Biochemist: The target is the carrier domain of the highly reducing polyketide synthase milA from Cordyceps militaris.

Its sequence: DMIFRAFQTVLQKLLRLPADQPVPAEVQILDLGVDSLVAVKMRQWFLKELQVNMPVMKLIGGATVSQVVWSVVHQI

The starting antibody Fv: VH: QVQLVQSGAEVKKPGSSVKVSCKASGGTYGYVIYSWVRQAPGQGLEYLGYIDLYDGDTNYNEKFKGRVTITADKSTSTAYMELSSLRSEDTAVYYCARSYLIRGRKNLGFGVWGQGTMVTVSS VL: DVVMTQSPLSLPVTLGQPASISCRSSQSLLDSNGNNHLNWFQQRPGQSPRRLIVKAFNRSSGVPDRFSGSGSGTDFTLKISRVEAEDVGVYYCMQSLQLPLTFGQGTKLEIK

Predicted complex (target, then binder):
């Protein structure tokens, strides 16, 4: 729950998504226009803020919002 | 998970109009694009147009110019496609598909499809 | 309009064997960011289409890893490494770079 909200903040910041509606959990990250550059920035954010290593290829390889959150939860 | 639920099958006479609805289950997330595609019996897929739910922008395939109207209701996350002046060659299954809007760009990936609506045009 | 040409149009395959479907566009589908706007869909008998591959290479969630996409520019390929019974259906490529969006004619995959 906290991790889901934190990820929404990252999405909002890096992709300039509106803050008034959270991205649904089933949405694939790739469908939000995450390219390799944005994925590297997301990885850096995960490392800095959560001490979690998030592989770039997971972010651009079809992972959904929920799959990313689940991955983070299991590393903490 | 999101499902797109379309209205039921229609039988229409030539010269009339049909309006098909497409409603997203599971909420009213508004940063989406609804697209319409049709498939005549035994044939391939043909793009009709889209509506951007956020700003109301539409696009229509020029082949159908003047006969297709696409609208939406943000509050219910429902898109509508109306095809007028129906002919027998308009007999097809009509599908809606949904894509996600990236600010300033339309990402037309068609990640989610409705179940289809059969429209039969016969005398 | 960008014309999408698939081959073959009919593809009988023995279970467990590989399958390959070609899609060629009349114009390059590569954008200035290096993304190819070519998508693959599967339509099983009696069902609506389902997206398999987005932007030429990227499997959609829930799509088995026996499906892969390759190619760039004007020439693209969908491969199935080992055909299963549930893979029967019609496969379509679609370009999403220019409006109107256009599809290939479809490739009907059958088990022989």
């Amino acid at each position: 729950d906290m991790i889901f909200r934190a990820f929404q903040t990252v999405l909002q910041k890096l992709l300039r998504l509106p803050a008034d509606q959270p991205v649904p959990a089933e949405v694939q990250i790739l469908d939000l226009g995450v390219d390799s550059l944005v994925a590297v920035k997301m990885r850096q954010w995960f490392l800095k803020e959560l001490q979690v290593n998030m592989p770039v290829m997971k972010l651009i390889g079809g992972a959904t919002v929920s799959q990313v959150v689940w991955s983070v939860v299991h590393q903490i | 998970q999101v499902q797109l639920v379309q209205s039921g099958a229609e039988v229409k006479k030539p010269g009339s109009s049909v309006k098909v609805s497409c409603k997203a289950s599971g909420g009213t997330y508004g940063y989406v694009i609804y697209s319409w595609v049709r498939q005549a019996p035994g044939q391939g897929l043909e793009y009709l147009g889209y509506i951007d739910l956020y700003d109301g922008d539409t696009n229509y395939n020029e082949k159908f110019k003047g006969r297709v109207t696409i609208t939406a209701d943000k509050s219910t996350s429902t898109a509508y496609m109306e095809l007028s002046s129906l002919r027998s060659e308009d007999t097809a299954v009509y599908y809606c598909a949904r894509s996600y809007l990236i600010r300033g760009r339309k990402n037309l990936g068609f990640g989610v499809w409705g179940q289809g609506t059969m429209v039969t045009v016969s005398s | 309009d960008v014309v999408m040409t698939q081959s073959p149009l009919s593809l009988p395959v023995t279970l467990g064997q590989p399958a390959s479907i070609s899609c060629r566009s009349s114009q390059s589908l590569l954008d200035s960011n290096g993304n190819n706007h070519l998508n693959w869909f599967q339509q099983r008998p009696g069902q609506s289409p389902r997206r398999l591959i987005v932007k030429a290479f990227n499997r959609s969630s829930g799509v088995p890893d026996r499906f892969s996409g390759s190619g760039s520019g004007t020439d693209f390929t969908l491969k199935i490494s080992r055909v299963e019974a549930e893979d029967v259906g019609v496969y379509y490529c679609m370009q999403s770079l220019q409006l109107p969006l256009t599809f290939g004619q479809g490739t009907k995959l059958e088990i022989k």

Structural biologist: All the structures and outcomes here are model predictions, untested by experiment.

Biochemist: The first trial is LC S60R, numbering sequentially along each light (LC) and heavy (HC) chain. Is it predicted to bind worse than the start?

Structural biologist: Yes, worse. Neither version has a reliable placement on the target, so contacts cannot explain the effect of this CDR-L2 mutation. The start remains the running best.

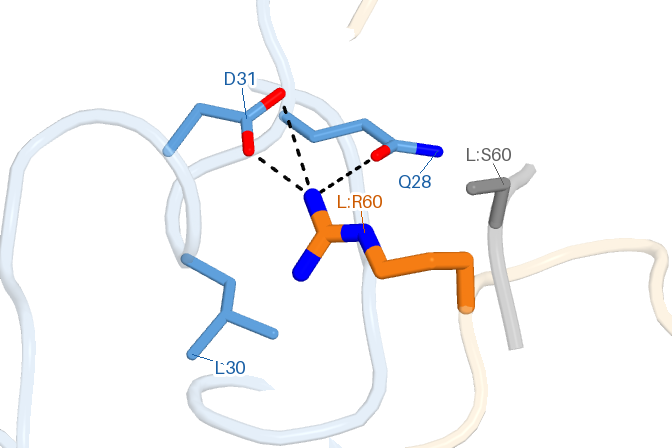
LC S60R near target Gln28, Leu30 and Asp31, with the old side chain gray, the new one orange and target residues blue. Only one of the repeated predictions is pictured each time, with dashes for its possible hydrogen bonds; the discussion ignores those that don't recur across predictions.

Biochemist: Is HC R103P an upgrade or a downgrade?

Structural biologist: A predicted upgrade, and it carries forward. The complex now has a defined arrangement, with HC Pro103 in CDR-H3 grazing target Leu15, Arg16 and Leu17. Proline may stiffen the loop, or losing arginine may relieve repulsion from target Arg16.

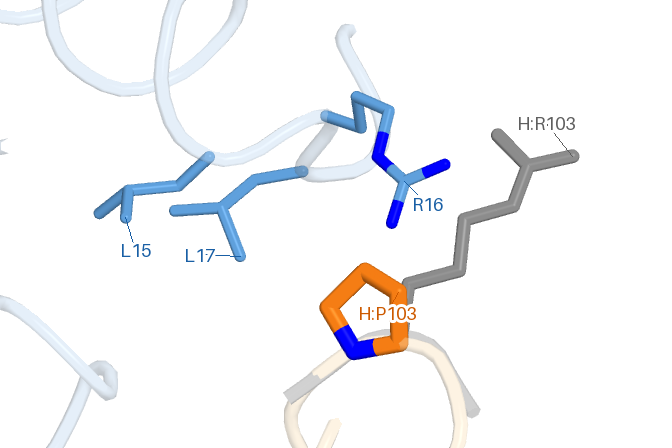
HC R103P beside target Leu15, Arg16 and Leu17.

Biochemist: How does HC T28D affect the favourability of binding?

Structural biologist: It goes down in the model. HC Thr28 in CDR-H1 only brushes target Gln21, yet with aspartate the docking becomes uncertain. So light a contact does not explain the loss.

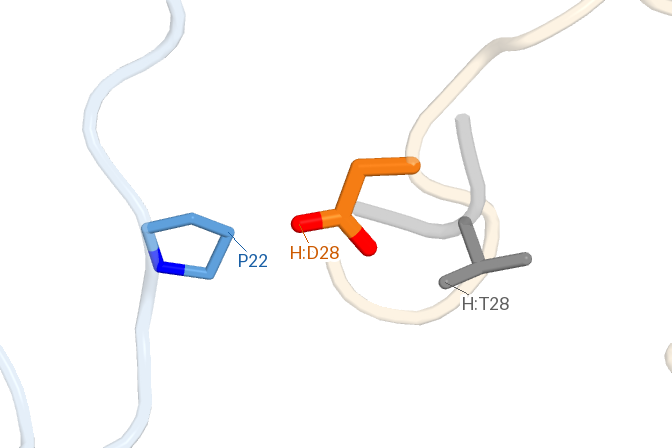
HC T28D with target Pro22.

Biochemist: Does HC Y29V give the target a stronger partner than the running best?

Structural biologist: No, a far weaker one is predicted. HC Tyr29 lies along target Gln21, Pro22, Val23 and Pro24, whereas the valine variant has no dependable placement. A short, branched side chain probably cannot cover that stretch as a ring does.

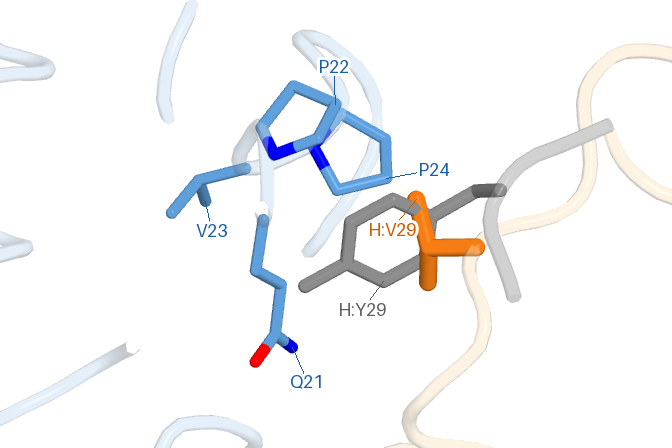
HC Y29V against target Gln21 through Pro24.

Biochemist: Is HC Y29F+G30A+I102L worse at binding than the running best?

Structural biologist: Yes, it is predicted to be worse. HC Phe29 keeps the tyrosine's contacts and adds target Leu17, while HC Ala30 preserves a backbone hydrogen bond to target Gln21. HC Leu102 retains target Leu32 and adds Leu15 and Leu17. HC Tyr31 also gains target Leu17 but loses its hydrogen bond to target Asp20. That loss may outweigh the extra packing, though no single mutation can be blamed.

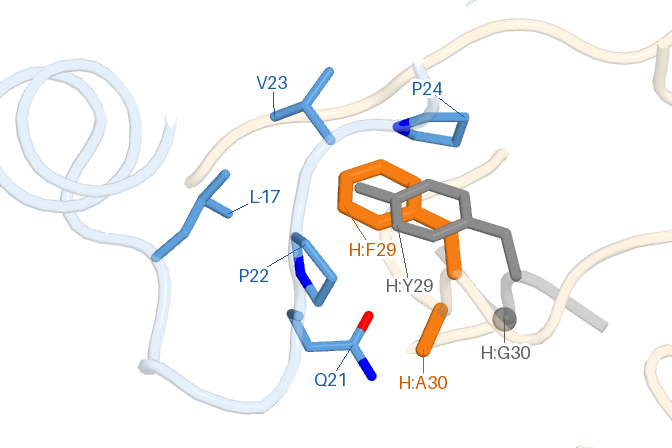
HC Y29F+G30A with target Leu17 and Gln21 through Pro24.

Biochemist: For binding, is HC Y100R an upgrade or a downgrade?

Structural biologist: A large predicted downgrade. HC Tyr100 in CDR-H3 rests against target Val27, and with arginine no clear binding mode emerges. A flexible, charged side chain is presumably a poor substitute against that nonpolar surface.

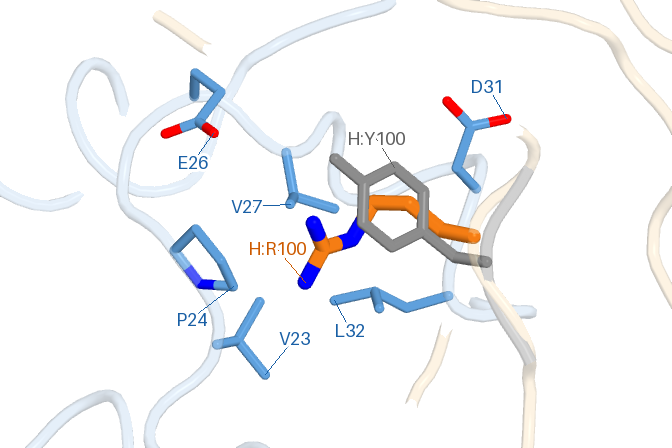
HC Y100R laid onto the earlier pose, near target Val27, Asp31 and Leu32.

Biochemist: What does LC N35F do to the favourability of binding?

Structural biologist: It goes up in the model, so the mutation stays. LC Asn35 in CDR-L1 has no consistent partner, but phenylalanine reaches target Leu30, Asp35 and Ile60, plausibly burying hydrophobic surface. Target Asp35 also gains a salt bridge with HC Arg105 and contact with LC Asn33, although HC Tyr31 loses its hydrogen bond to target Asp20.

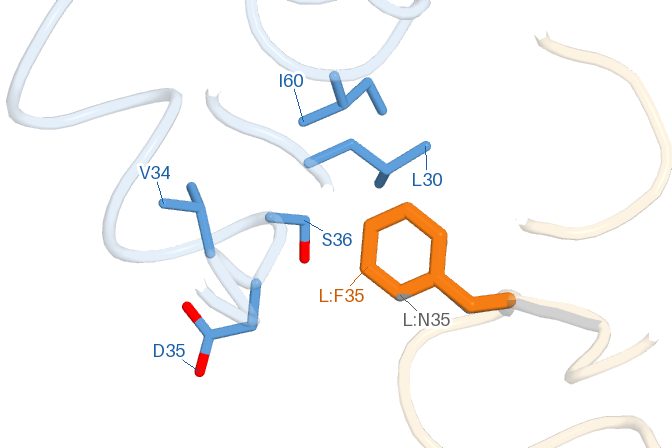
LC N35F near target Leu30, Asp35 and Ile60, with the old binder laid onto the new pose.

Biochemist: Does LC N58V make a stronger partner?

Structural biologist: Yes, a stronger one is predicted, and it becomes the running best. Both side chains at this CDR-L2 position touch target Leu30 and Gly61, but valine probably suits the leucine better than a polar amide does. HC Asn107 also picks up target Gly33.

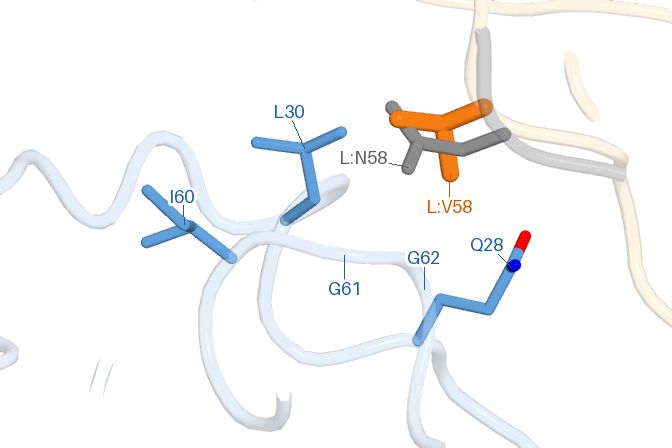
LC N58V beside target Leu30, Ile60 and Gly61.

Biochemist: Does HC G30S+Y31Q+N107M bind worse than the running best?

Structural biologist: Yes, far worse in the prediction, with no trustworthy placement. In the running best, the HC Gly30 backbone hydrogen-bonds to target Gln21, and HC Tyr31 covers target Leu17, Pro18 and Gln21. HC Asn107 bonds to the backbone of target Leu30 and Asp31. Disturbing any of these could be responsible.

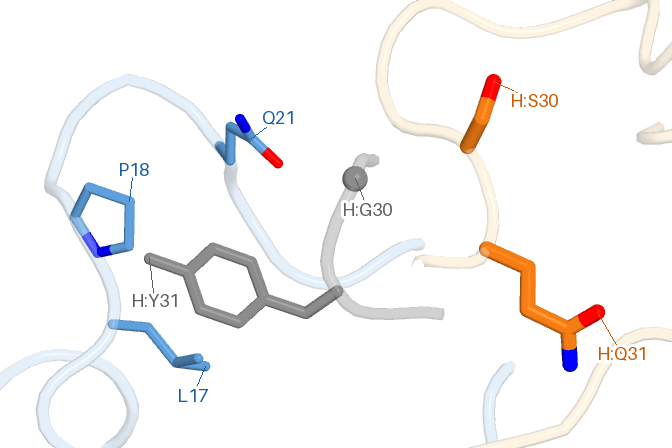
HC G30S+Y31Q laid onto the earlier pose, with target Leu17, Pro18 and Gln21.

Biochemist: Is HC Y29R a step up or down?

Structural biologist: A long step down in predicted binding. The ring's packing along target Gln21 through Pro24 gives way to an uncertain complex. Since arginine fails as valine does, the position seems to need a flat aromatic face more than reach.

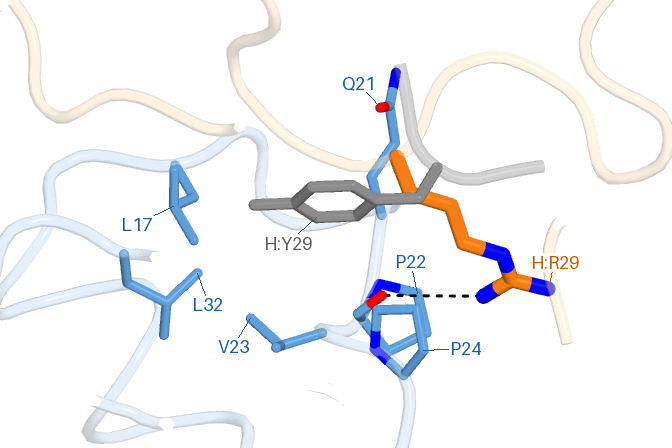
HC Y29R with target Leu17, Gln21 through Pro24, and Leu32.

Biochemist: How does the favourability of binding respond to HC I102T?

Structural biologist: It is predicted to rise, and threonine is kept. HC Ile102 contacts target Leu15 and Leu32. Threonine sits against target Leu15 and Leu17 and hydrogen-bonds to the backbone of target Leu32. Having both a methyl and a hydroxyl probably suits a hydrophobic patch with exposed backbone.

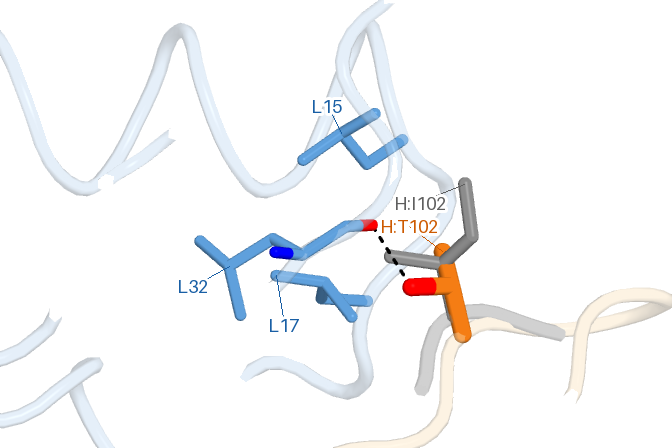
HC I102T among target Leu15, Leu17 and Leu32.

Biochemist: Does LC K55W give the target a stronger partner?

Structural biologist: No, a much weaker one in the model. LC Lys55 in CDR-L2 leans on target Leu30, and the tryptophan variant cannot be placed reliably. The site may fit lysine's slender chain but not a bulky indole.

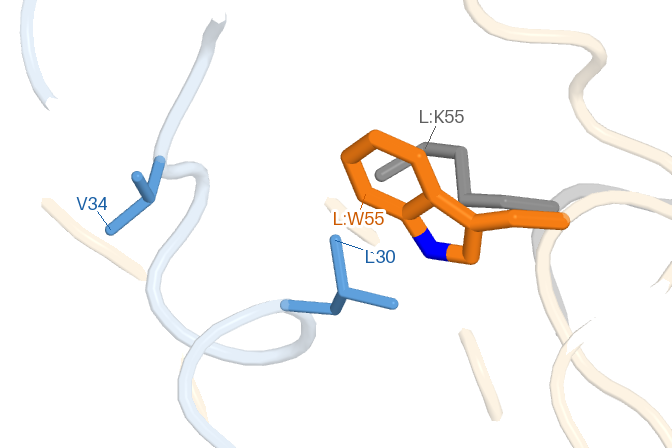
LC K55W near target Leu30 and Val34.

Biochemist: Is HC Y100L + LC K55F+R59Y worse at binding than the running best?

Structural biologist: Yes, it is computed to be far worse, and its docking is unresolved. HC Tyr100 otherwise meets target Val27, Asp31 and Leu32, LC Lys55 meets target Leu30, and the LC Arg59 backbone hydrogen-bonds to target Gln28. The first two positions are sensitive in other trials, but these mutations' effects cannot be separated.

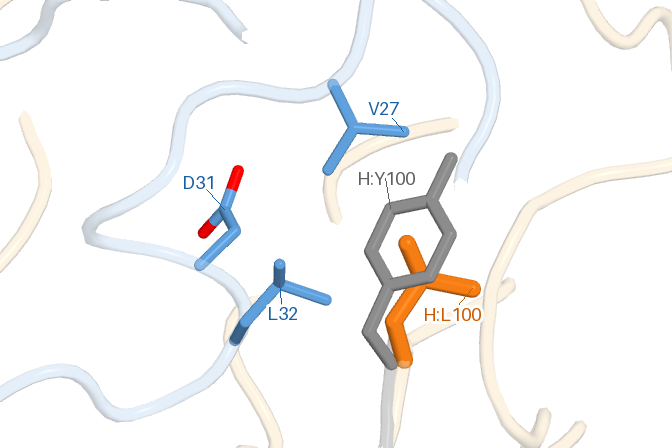
HC Y100L laid onto the earlier pose, with target Val27, Asp31 and Leu32.

Biochemist: Is HC L101S+N107Q + LC V54Q an upgrade or a downgrade?

Structural biologist: A predicted upgrade, and all three carry forward. Framework LC Val54 only skims target Leu30 and Asp31, whereas glutamine packs against that leucine and hydrogen-bonds to target Gln28 and Asp31. HC Gln107 trades backbone hydrogen bonds for packing along target Asp31 through Gly33, and HC position 101 grazes target Leu17 either way.

Elsewhere, HC Tyr54 gains target Pro18, LC Phe35 regains target Ile60, and LC Asn33 hydrogen-bonds to target Asp35, while LC Ser61 loses a backbone bond to target Gln28. The new framework bonds may help, but the gain belongs to the set.

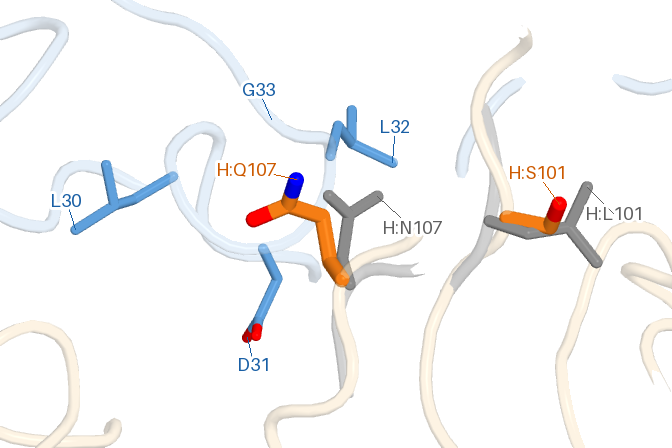
HC L101S+N107Q with target Leu30 through Gly33.

Biochemist: How is the favourability of binding affected by LC S61V?

Structural biologist: It is about unchanged in the model, so serine stays. LC Ser61 in CDR-L2 lightly touches target Glu26, Gln28 and Thr64. Valine settles against that glutamine without evident benefit.

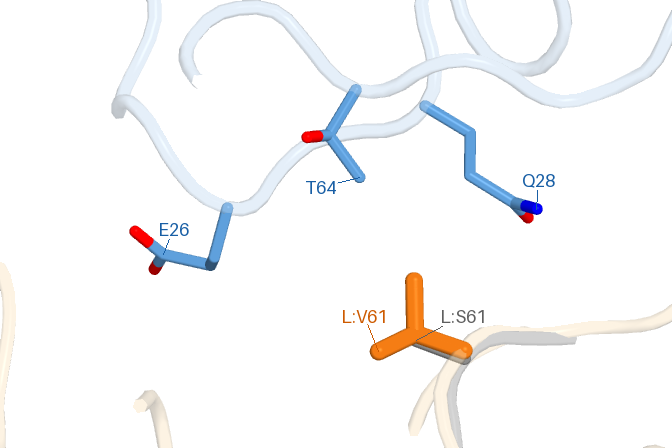
LC S61V near target Glu26, Gln28 and Thr64.

Biochemist: Does HC Q107K make a stronger partner than the running best?

Structural biologist: No, a weaker one is expected. Lysine keeps target Gly33 but loses glutamine's contacts with target Asp31 and Leu32. Neither a positive charge near that aspartate nor a new hydrogen bond from LC Arg51 to target Gln28 appears to compensate.

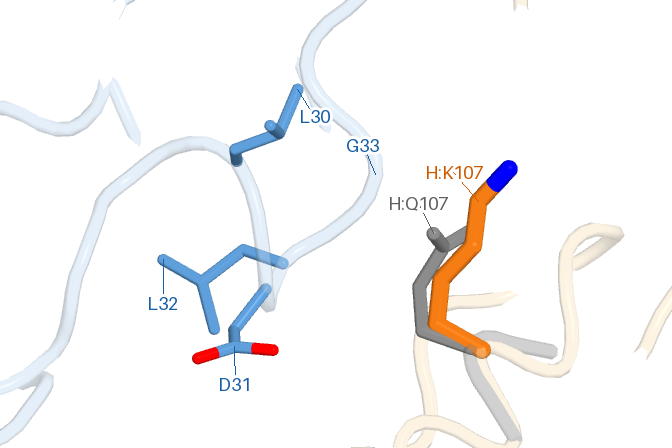
HC Q107K beside target Leu30 through Gly33.

Biochemist: Is LC N33T worse at binding?

Structural biologist: No, the predictions are comparable, and asparagine remains. Threonine keeps the packing against target Asp35 but drops the hydrogen bond, suggesting that this bond adds little.

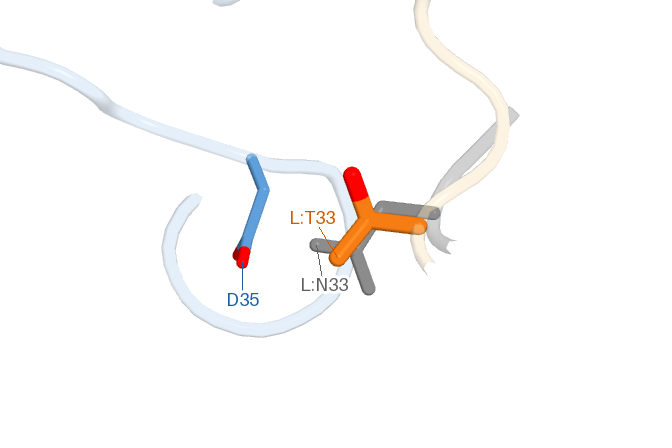
LC N33T beside target Asp35.

Biochemist: Is HC Q107N an upgrade or a downgrade?

Structural biologist: Neither; it is a predicted sideways move, and glutamine stays. Asparagine touches target Asp31 and hydrogen-bonds to the backbone of target Leu32, apparently matching glutamine's broader packing. This reversal suggests that the earlier triple's gain comes from HC L101S, LC V54Q or both.

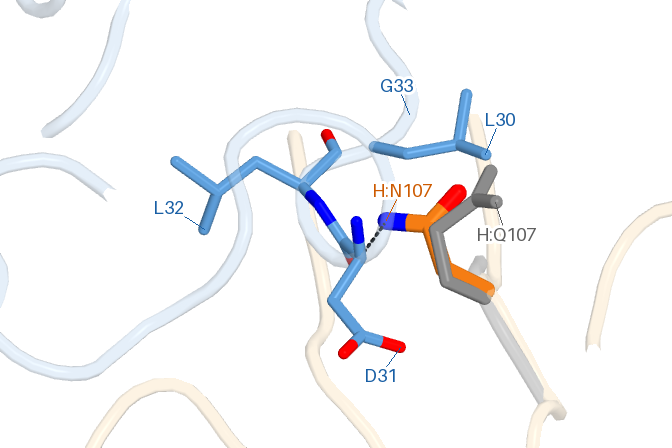
HC Q107N with target Leu30 through Gly33.

Biochemist: Which design is best overall?

Structural biologist: The one carrying HC L101S+I102T+R103P+N107Q and LC N35F+V54Q+N58V. It is predicted to bind far better than the start, with a confidently modelled interface.

Its sequence: VH: QVQLVQSGAEVKKPGSSVKVSCKASGGTYGYVIYSWVRQAPGQGLEYLGYIDLYDGDTNYNEKFKGRVTITADKSTSTAYMELSSLRSEDTAVYYCARSYSTPGRKQLGFGVWGQGTMVTVSS VL: DVVMTQSPLSLPVTLGQPASISCRSSQSLLDSNGFNHLNWFQQRPGQSPRRLIQKAFVRSSGVPDRFSGSGSGTDFTLKISRVEAEDVGVYYCMQSLQLPLTFGQGTKLEIK

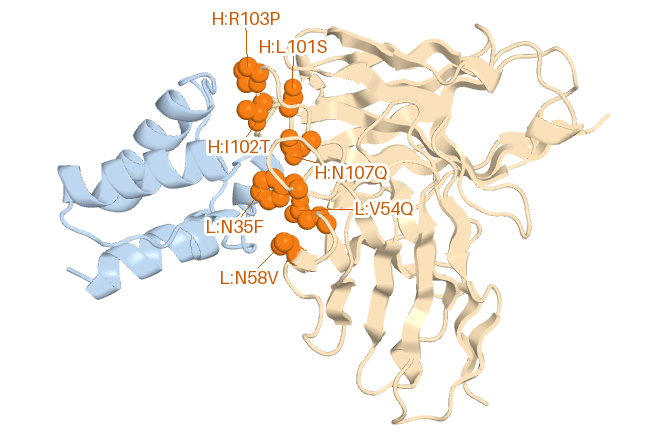
The final complex, with the target pale blue, the binder pale orange and side chains that differ from the start as orange spheres.

Biochemist: What does this target want from a binder?

Structural biologist: The predictions favour aromatic rings at several sites: HC Tyr29 along target Gln21 through Pro24, HC Tyr31 by target Pro18 and Asp20, and HC Tyr100 on target Val27 and Leu32. Around target Leu30, they favour hydrophobic LC Phe35 and Val58 alongside the slim LC Lys55.

Polar groups appear useful where they find partners: HC Thr102 at the target Leu32 backbone, LC Gln54 and Arg51 at target Asp31, and HC Arg105 at target Asp35. Proline beats arginine at HC 103, either amide serves at HC 107, and LC 33 and 61 tolerate the mutations tried.

The predictions argue against valine or arginine at HC 29, arginine at HC 100 and tryptophan at LC 55. They also disfavour aspartate at HC 28, lysine at HC 107 and arginine at LC 60. Extra contacts alone do not guarantee better predicted binding.